The target is a DUF3221 domain-containing protein from Eubacteriales.

Target sequence: MAYGLINFFNDKNNVTFNAVIVEVKENSILVTPEEGSNELKSADLIVVSIREKTKIIDENKNKLAITDLKENQKVVIYYDGLIAESYPAQILNCHKIKLVS

Starting antibody Fv, numbered sequentially along each chain: VH: DVQLQESGPSLVKPSQTLSLTCSVTGDDVRFFPWSWIRKFPGNRLEYMGFVDPSDGADYNPSLKSRISITRDTSKNQYYLDLNSVTTEDTATYYCANLNRRYWGQGTLVTVSA VL: DIVLTQSPATLSVTPGNSVSLSCRASQSVKTHLHWYQQKSHESPRLLIKYTSLSLSGIPSRFSGSGSGTDFTLSINSVETEDFGMYFCQQVRDLPYTFGGGTKLEIK

Co-folded model of the target and the binder:
Amino acid sequence: MAYGLINFFNDKNNVTFNAVIVEVKENSILVTPEEGSNELKSADLIVVSIREKTKIIDENKNKLAITDLKENQKVVIYYDGLIAESYPAQILNCHKIKLVS
Amino acid sequence: DVQLQESGPSLVKPSQTLSLTCSVTGDDVRFFPWSWIRKFPGNRLEYMGFVDPSDGADYNPSLKSRISITRDTSKNQYYLDLNSVTTEDTATYYCANLNRRYWGQGTLVTVSA
Amino acid sequence: DIVLTQSPATLSVTPGNSVSLSCRASQSVKTHLHWYQQKSHESPRLLIKYTSLSLSGIPSRFSGSGSGTDFTLSINSVETEDFGMYFCQQVRDLPYTFGGGTKLEIK
């Protein structure tokens, strides 16, 4: 029951999109959604906050640090589906970033 | 399916205010920044500024004392007001959403006595 | 303001040949550099965003490279519809300035 509940919450708040890193900052990354993503319809430039709870992994699920991320890398952003409407736009509740290239 | 269309006067006298409207169809001026860009004779492009979703505005410092960019979300329009124009403001004016790759077709404004 | 210097001002090329257009920034813009095409009597068209990122509907013969202060737009096997003006724009710091343009014309 507890395991199913955890997965259920993650599925409900586990919206994803592919993006390219434009810039890596101290506690955030600036990304642009890849062509075809729904997020591109809302914002071409998004700052993704990286907090204590934000997991950064590679495709083999190895843990990474923000210092392992670099501009031009492709990532998958996992977040709660909420994008704050500023310029750049903001994702405040990202729980996972997966490096794919 | 998105269209941006500039409208306003084609001739403005020096010292007057140039006022242009951008009408947007197929998209919503509440989202993304919406900008004004002008092209001078001789093919020089100048970024003038934008209005963003929070009703903030960012202006080219060279224009900051005389430019205003505003929007009306109920009409799905946004506006350029440029005060105290001179003949050096003669240009083709474009409205644009640079993030979504949409530009209006441009409107030539001549500043002449 | 960040000044963008494009060179050459005019580039004459025979269709089928490849060309490179240069954009140099007065200070680093990291990767925040866009390329536009503008044909006569048309609005600018975004070709490449953030230095090297491809866009839907843009032919693959267009590519971008560079970082910091030196940027290149490459056109592999130029086609007759490619002739016109090309502009770079930096989007790192306000104001988001444009380069002076390169005219690509038939040789």

All structures and binding outcomes here are computational predictions, and none has been measured.

The first design makes the light-chain mutation K30S in CDR-L1, where Lys30 forms a salt bridge with target Glu23. The variant is predicted to bind far less tightly than the starting antibody, which remains the working design. It cannot be placed reliably on the target. Serine is short and uncharged, so losing the salt bridge is the likely cause.

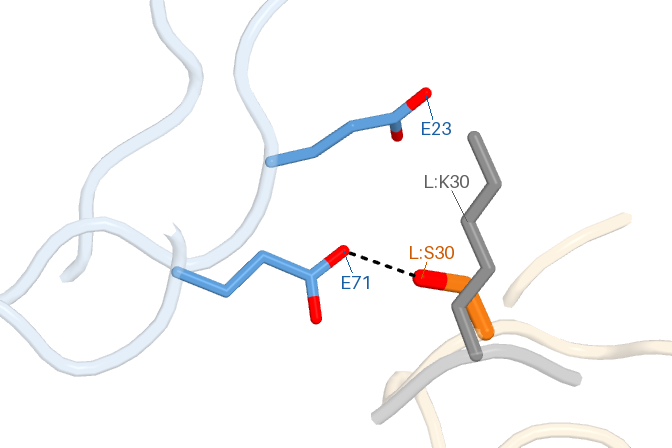
Light-chain K30S beside target Glu23 and Glu71, with the old side chain in gray, the new one in orange and target residues in blue. Throughout, dashed lines are the polar contacts of just the one model drawn; some don't hold up in repeat predictions, and the text doesn't count them.

The next design combines light-chain L55Y and S56E in CDR-L2. Leu55 only grazes target Glu35, while Ser56 hydrogen-bonds to it through both backbone and side chain. The prediction is a probable large impairment, and the pair is dropped. No dependable pose emerges. A glutamate facing Glu35 would plausibly repel it, although the bulkier tyrosine may also contribute.

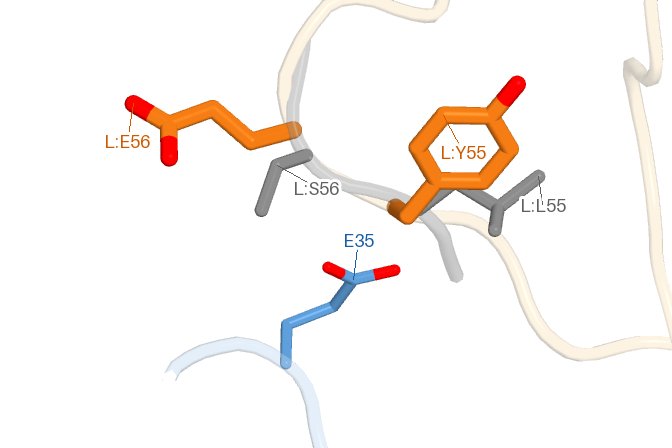
Light-chain L55Y and S56E beside target Glu35.

Heavy-chain D52F and G56S both lie in CDR-H2. Asp52 brushes target Tyr87, and Gly56 has no lasting contact. Together they seem to enhance predicted affinity, and both enter the working design.

Phe52 packs against target Glu85 and Ser86, while the new Ser56 just reaches Glu85. Heavy-chain Ser54 gains two hydrogen bonds to Glu85, though heavy-chain Phe31, Phe32 and Pro33 each lose a packing contact. Replacing an acid with a neutral ring may let the loop settle against this acidic patch, but this design alone cannot separate the two mutations.

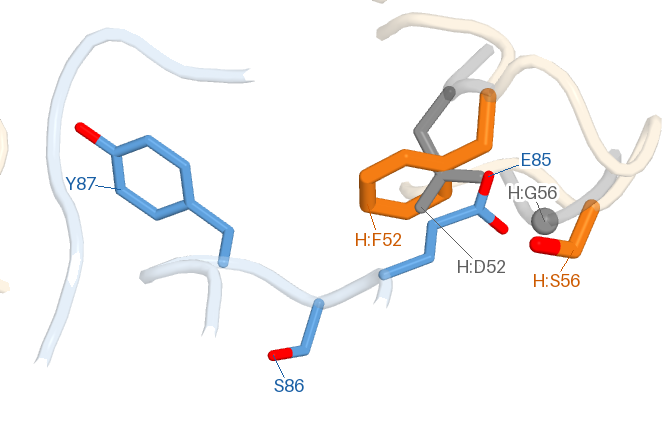
Heavy-chain D52F and G56S near target Glu85, Ser86 and Tyr87, with the old binder laid onto the new pose.

Light-chain Y96M changes a CDR-L3 tyrosine that rests against target Tyr87. With methionine there, predicted binding appears diminished, so the tyrosine stays. Met96 still packs against Tyr87, and the contacts alone do not explain the difference. A flexible side chain may be a poorer partner for that ring than another flat, rigid ring.

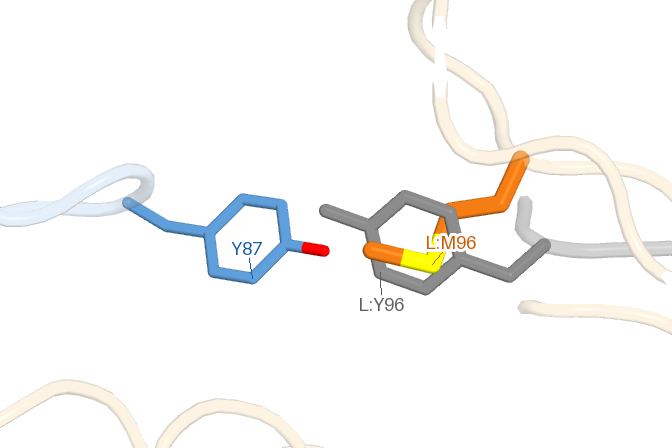
Light-chain Y96M beside target Tyr87.

Heavy-chain F52A replaces the ring lying against target Glu85 and Ser86 with a methyl side chain. The modelled complex is less tight than that of the working design, which keeps Phe52.

Ala52 makes no persistent contact, and heavy-chain Ser54 loses both hydrogen bonds to Glu85. New packing elsewhere, including heavy-chain Pro33 against target Tyr87, does not compensate. Because heavy-chain Ser56 is still present, this comparison isolates Phe52, which probably both packs and positions its loop.

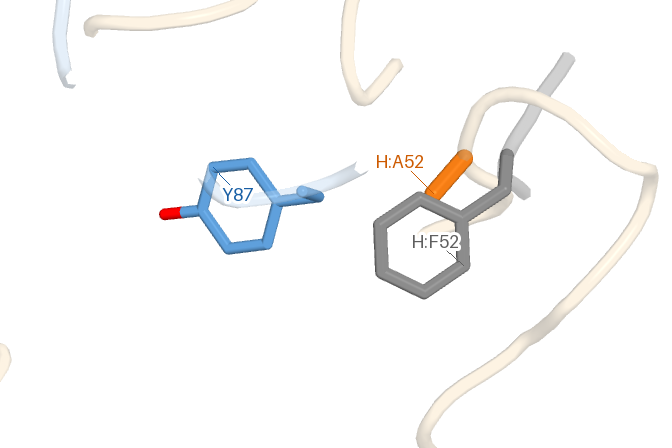
Heavy-chain F52A near target Tyr87, with the old binder laid onto the new pose.

Light-chain Y96F removes the hydroxyl from the ring that meets target Tyr87. The computed result is a probable improvement, and Phe96 is carried forward. The ring still packs against Tyr87, and heavy-chain Asn99 picks up packing against target Asp44. The hydroxyl may have been partly buried without a good partner, which is costly because a polar group must give up its bonds to water.

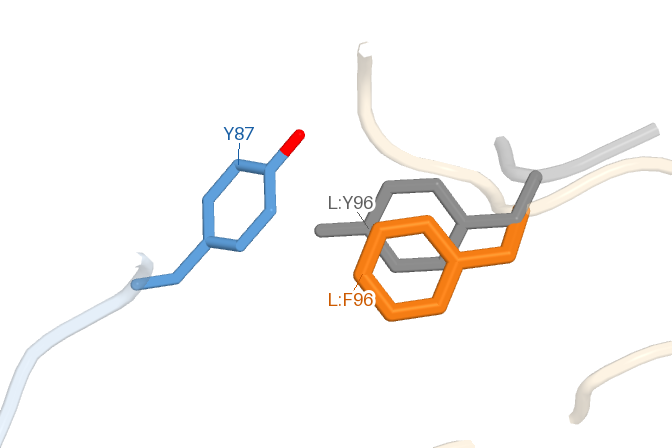
Light-chain Y96F beside target Tyr87.

Heavy-chain D27N in CDR-H1 is paired with light-chain L94F in CDR-L3. Asp27 has no stable contact at this stage, while Leu94 packs against target Tyr87. The pair seems to diminish predicted affinity and is set aside.

Neither new residue holds a contact with the target, and light-chain Tyr50 loses a hydrogen bond to target Asp44. Phenylalanine may not fit where the branched leucine does, though removing the charge of Asp27 could matter too.

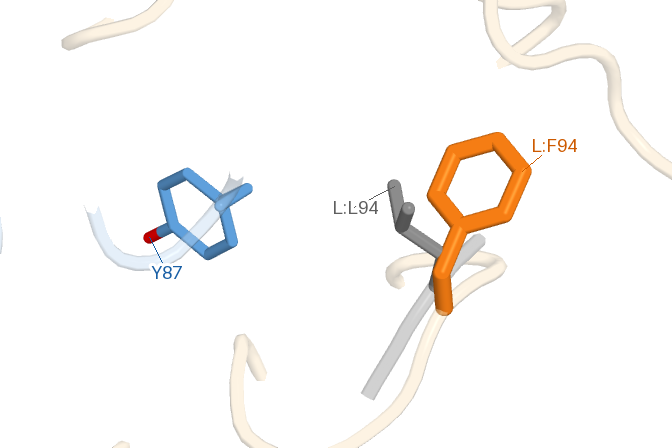
Light-chain L94F near target Tyr87.

Light-chain F96W enlarges the ring that packs against target Tyr87. In its presence, modelled binding appears enhanced, and Trp96 joins the working design. Tryptophan keeps the packing and adds a hydrogen bond to Tyr87, while light-chain His32 gains contact with target Leu45. The indole offers both a broad aromatic face and an NH donor, which probably explains why it suits this site better than phenylalanine, tyrosine or methionine.

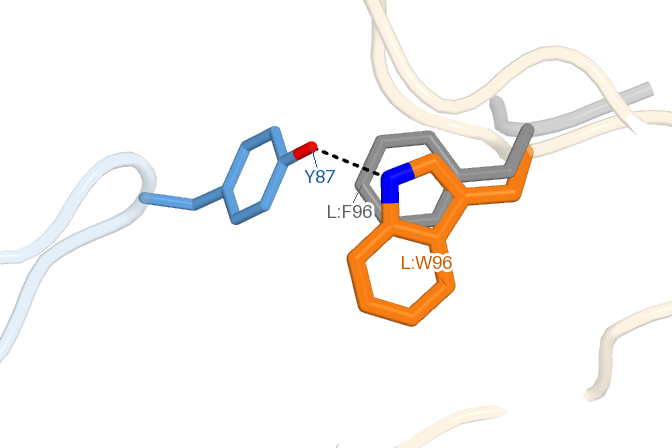
Light-chain F96W beside target Tyr87.

Light-chain Y50L alters a CDR-L2 tyrosine that lies across target Val22, Thr32, Asp44 and Leu45 and hydrogen-bonds to Asp44. The variant is expected to bind less tightly than the working design, so Tyr50 is retained. Leu50 reaches only Thr32 and Leu45, and light-chain His32 loses its packing against Val22 and Leu45. Hydrophobicity alone seems insufficient here, since tyrosine spans the nonpolar patch and also serves its polar edge.

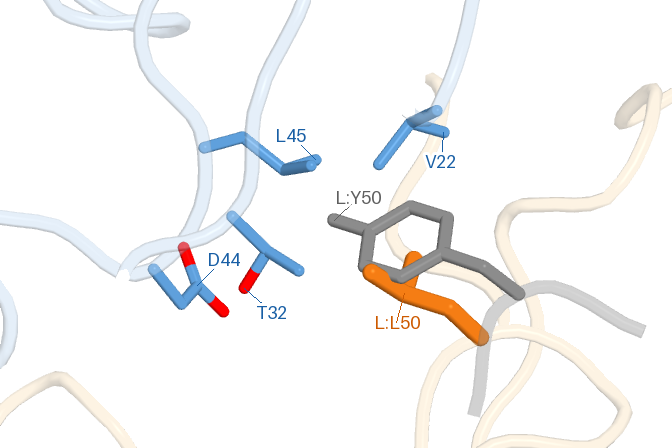
Light-chain Y50L among target Val22, Thr32, Asp44 and Leu45.

Heavy-chain N99A falls in CDR-H3, where Asn99 packs against target Leu40 and Asp44 and hydrogen-bonds to the Leu40 backbone. A probable impairment is predicted, and the mutation is not kept.

Ala99 touches only Asp44. Heavy-chain Asp27 loses the salt bridge it now makes with target Lys41, and heavy-chain Arg100 comes close to that lysine, putting two positive charges together. The asparagine amide may therefore help hold the surrounding loops in register.

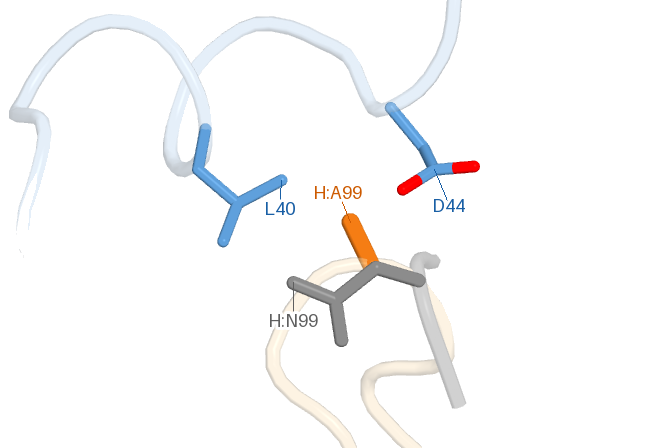
Heavy-chain N99A beside target Leu40 and Asp44.

Light-chain T31P and S56N come next. Thr31, in CDR-L1, lightly touches target Val22 and Glu71, and Ser56 makes its two hydrogen bonds to target Glu35. These mutations seem to lower computed affinity, and neither is adopted.

Pro31 packs against target Val22, Glu23 and Glu71, and Asn56 keeps both bonds to Glu35. However, light-chain Lys30 loses its salt bridge, light-chain His32 leaves Val22, and light-chain Lys49 loses a hydrogen bond to the backbone of target Pro33. Proline may reshape CDR-L1, gaining local packing at its neighbours' expense, although its effect is not isolated.

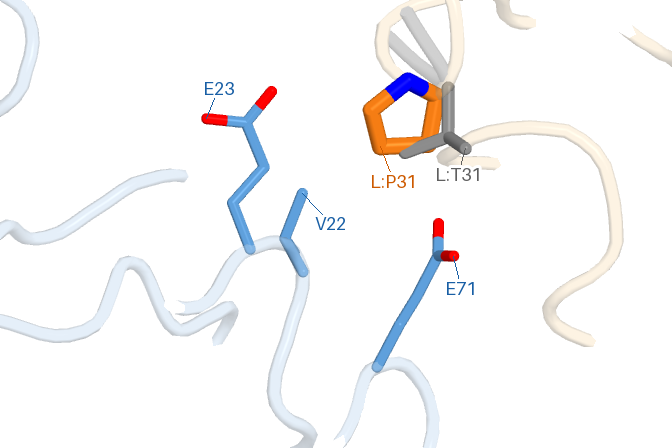
Light-chain T31P beside target Val22, Glu23 and Glu71.

Heavy-chain N99P returns to the asparagine that contacts target Asp44 and bonds to the backbone of target Leu40. With proline in place, predicted binding appears diminished, and Asn99 stays. Like alanine, Pro99 keeps only the Asp44 contact, and the salt bridge from heavy-chain Asp27 to target Lys41 again disappears. Two different replacements producing similar losses point to the missing amide as the shared cause.

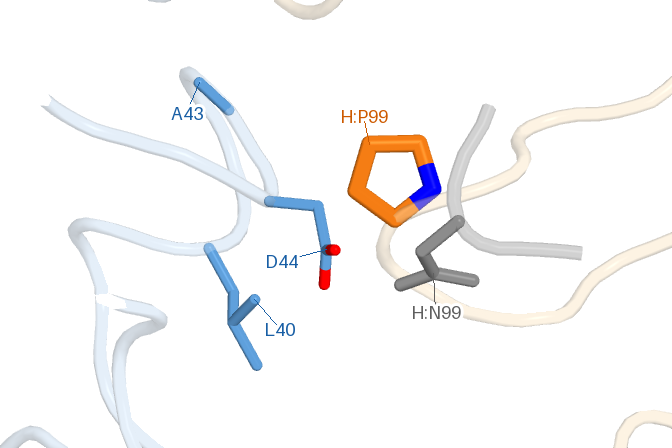
Heavy-chain N99P beside target Leu40, Ala43 and Asp44.

Heavy-chain D27W and R101N change two charged residues. Asp27 pairs with target Lys41, and Arg101, in CDR-H3, pairs with target Glu35. The complex is predicted to be far less tight than that of the working design, and both mutations are discarded. The pose is too uncertain to read contacts from. Neither replacement can form a salt bridge, which is a likely explanation, but the share due to each is unknown.

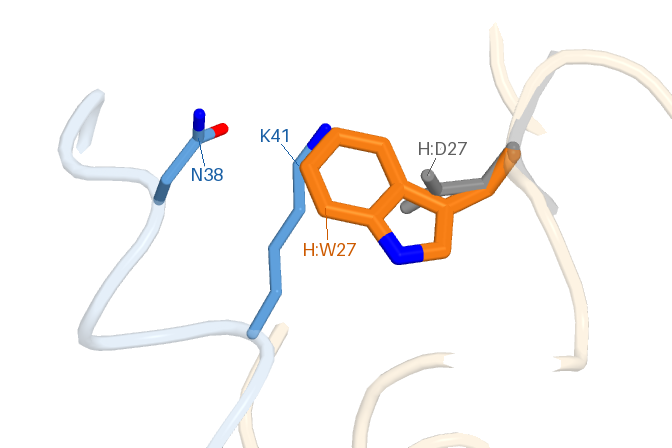
Heavy-chain D27W near target Asn38 and Lys41, with the variant laid onto the earlier design's pose.

Heavy-chain S54D replaces the CDR-H2 serine whose backbone and hydroxyl both bond to target Glu85. The calculation indicates a probable large impairment, so Ser54 remains. Asp54 loses both bonds and instead touches target Ala2, while heavy-chain Phe52 loses Glu85 and heavy-chain Asp27 loses its salt bridge. Repulsion between the new carboxylate and Glu85 probably displaces the loop.

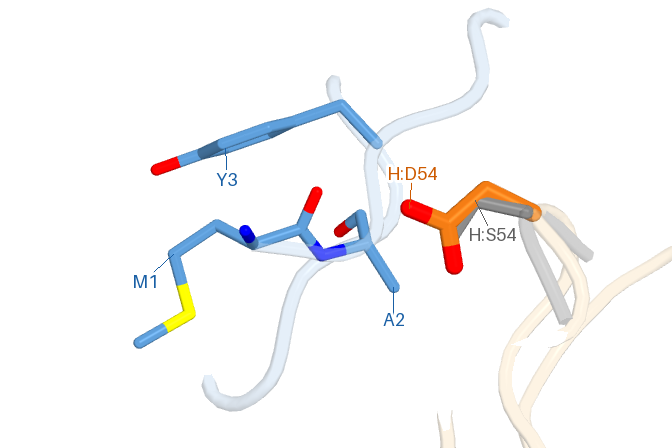
Heavy-chain S54D near target Met1, Ala2 and Tyr3, with the old binder laid onto the new pose.

Light-chain K30H and Y50V change the lysine paired with target Glu23 and the tyrosine covering target Val22, Thr32, Asp44 and Leu45. They seem to diminish predicted affinity sharply, leaving the working design unchanged. His30 scarcely reaches Glu23, and Val50 contacts only Val22. Histidine is mostly neutral and valine is small, so both plausibly contribute, in line with the earlier single mutations at these positions.

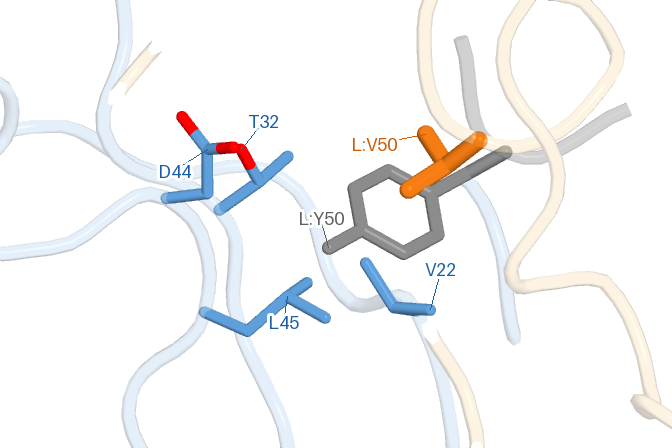
Light-chain Y50V among target Val22, Thr32, Asp44 and Leu45.

Heavy-chain P33A is combined with light-chain Y50D. Pro33, in CDR-H1, rests against target Ser42, and Tyr50 covers the patch around target Val22 and Leu45 while bonding to target Asp44. With both mutations present, modelled binding appears greatly diminished, and they are dropped. No trustworthy pose is obtained. Aspartate would bring a negative charge onto a largely nonpolar surface beside Asp44, and losing the proline may also loosen CDR-H1.

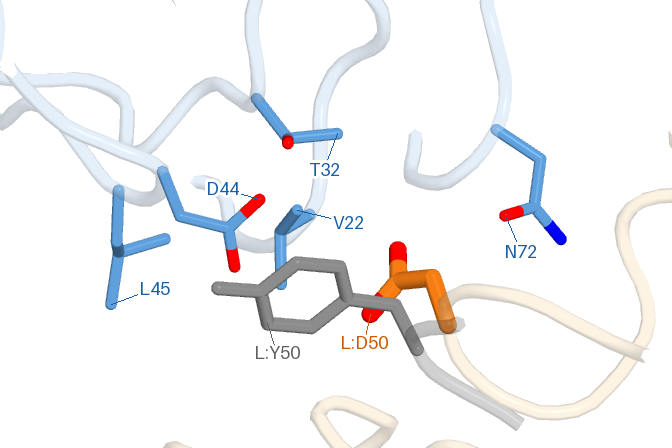
Light-chain Y50D near target Val22, Thr32, Asp44, Leu45 and Asn72, with the variant laid onto the earlier design's pose.

Heavy-chain F32Y in CDR-H1 is paired with light-chain H32L in CDR-L1. The phenylalanine packs against target Lys41 and Ser42, and the histidine packs against target Val22 and Leu45 and hydrogen-bonds to target Glu23. This variant is predicted to bind more tightly than the working design, and both mutations are kept.

Heavy-chain Tyr32 retains only the Lys41 contact. Light-chain Leu32 gives up the hydrogen bond but adds target Leu30 to its packing partners, while light-chain Lys49 loses its contacts with target Thr32 and Pro33. A better match between leucine and the hydrophobic patch may outweigh these losses, but neither mutation is tested alone.

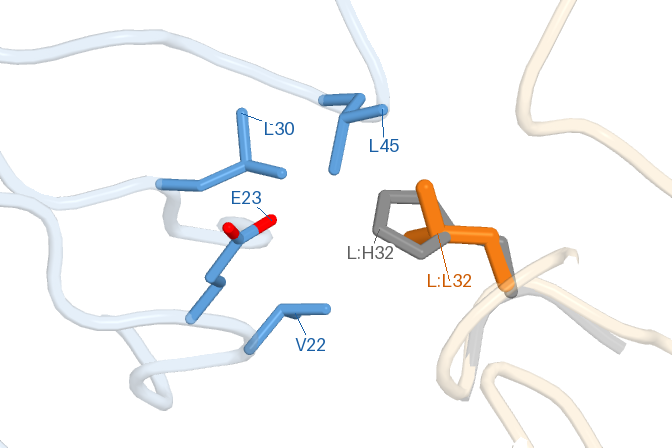
Light-chain H32L among target Val22, Glu23, Leu30 and Leu45.

This last design is the best overall and is predicted to bind far better than the starting antibody. It carries heavy-chain F32Y, D52F and G56S with light-chain H32L and Y96W.

Final sequence: VH: DVQLQESGPSLVKPSQTLSLTCSVTGDDVRFYPWSWIRKFPGNRLEYMGFVFPSDSADYNPSLKSRISITRDTSKNQYYLDLNSVTTEDTATYYCANLNRRYWGQGTLVTVSA VL: DIVLTQSPATLSVTPGNSVSLSCRASQSVKTLLHWYQQKSHESPRLLIKYTSLSLSGIPSRFSGSGSGTDFTLSINSVETEDFGMYFCQQVRDLPWTFGGGTKLEIK

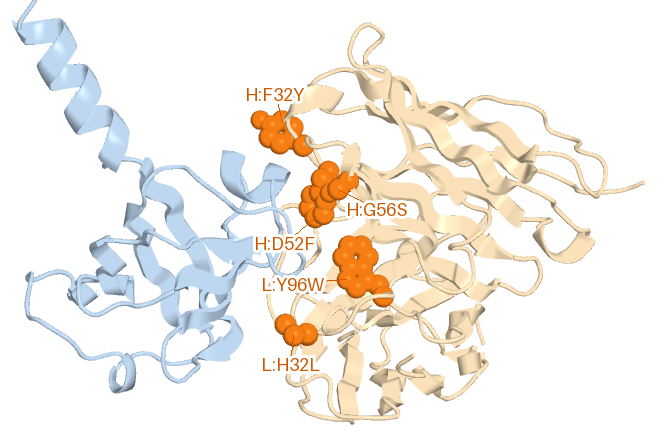
The whole final complex, with the target in pale blue, the binder in pale orange and side chains that differ from the start as orange spheres.

The predictions favor a binder that covers this target with well-fitted aromatic and hydrophobic side chains. Target Tyr87 is best served by tryptophan at light-chain 96, with light-chain Leu94 alongside. The patch around target Val22, Leu30 and Leu45 favors tyrosine at light-chain 50 and accommodates leucine at light-chain 32. At target Glu85 and Ser86, the preferred arrangement is phenylalanine at heavy-chain 52 with a small, neutral hydrogen-bond donor at heavy-chain 54.

Around that packing, the predictions favor complementary polar partners: light-chain Lys30 for target Glu23, heavy-chain Asp27 for target Lys41, and heavy-chain Arg101 with light-chain Ser56 for target Glu35, although the last three are only changed in pairs. Near target Asp44, heavy-chain 99 favors asparagine over alanine or proline, and heavy-chain Arg100 supplies a further salt bridge. The changes to avoid, on these predictions, are placing acids opposite target Glu35, Asp44 or Glu85, replacing the interface rings with nonaromatic side chains, and adding local packing at the cost of an existing salt bridge.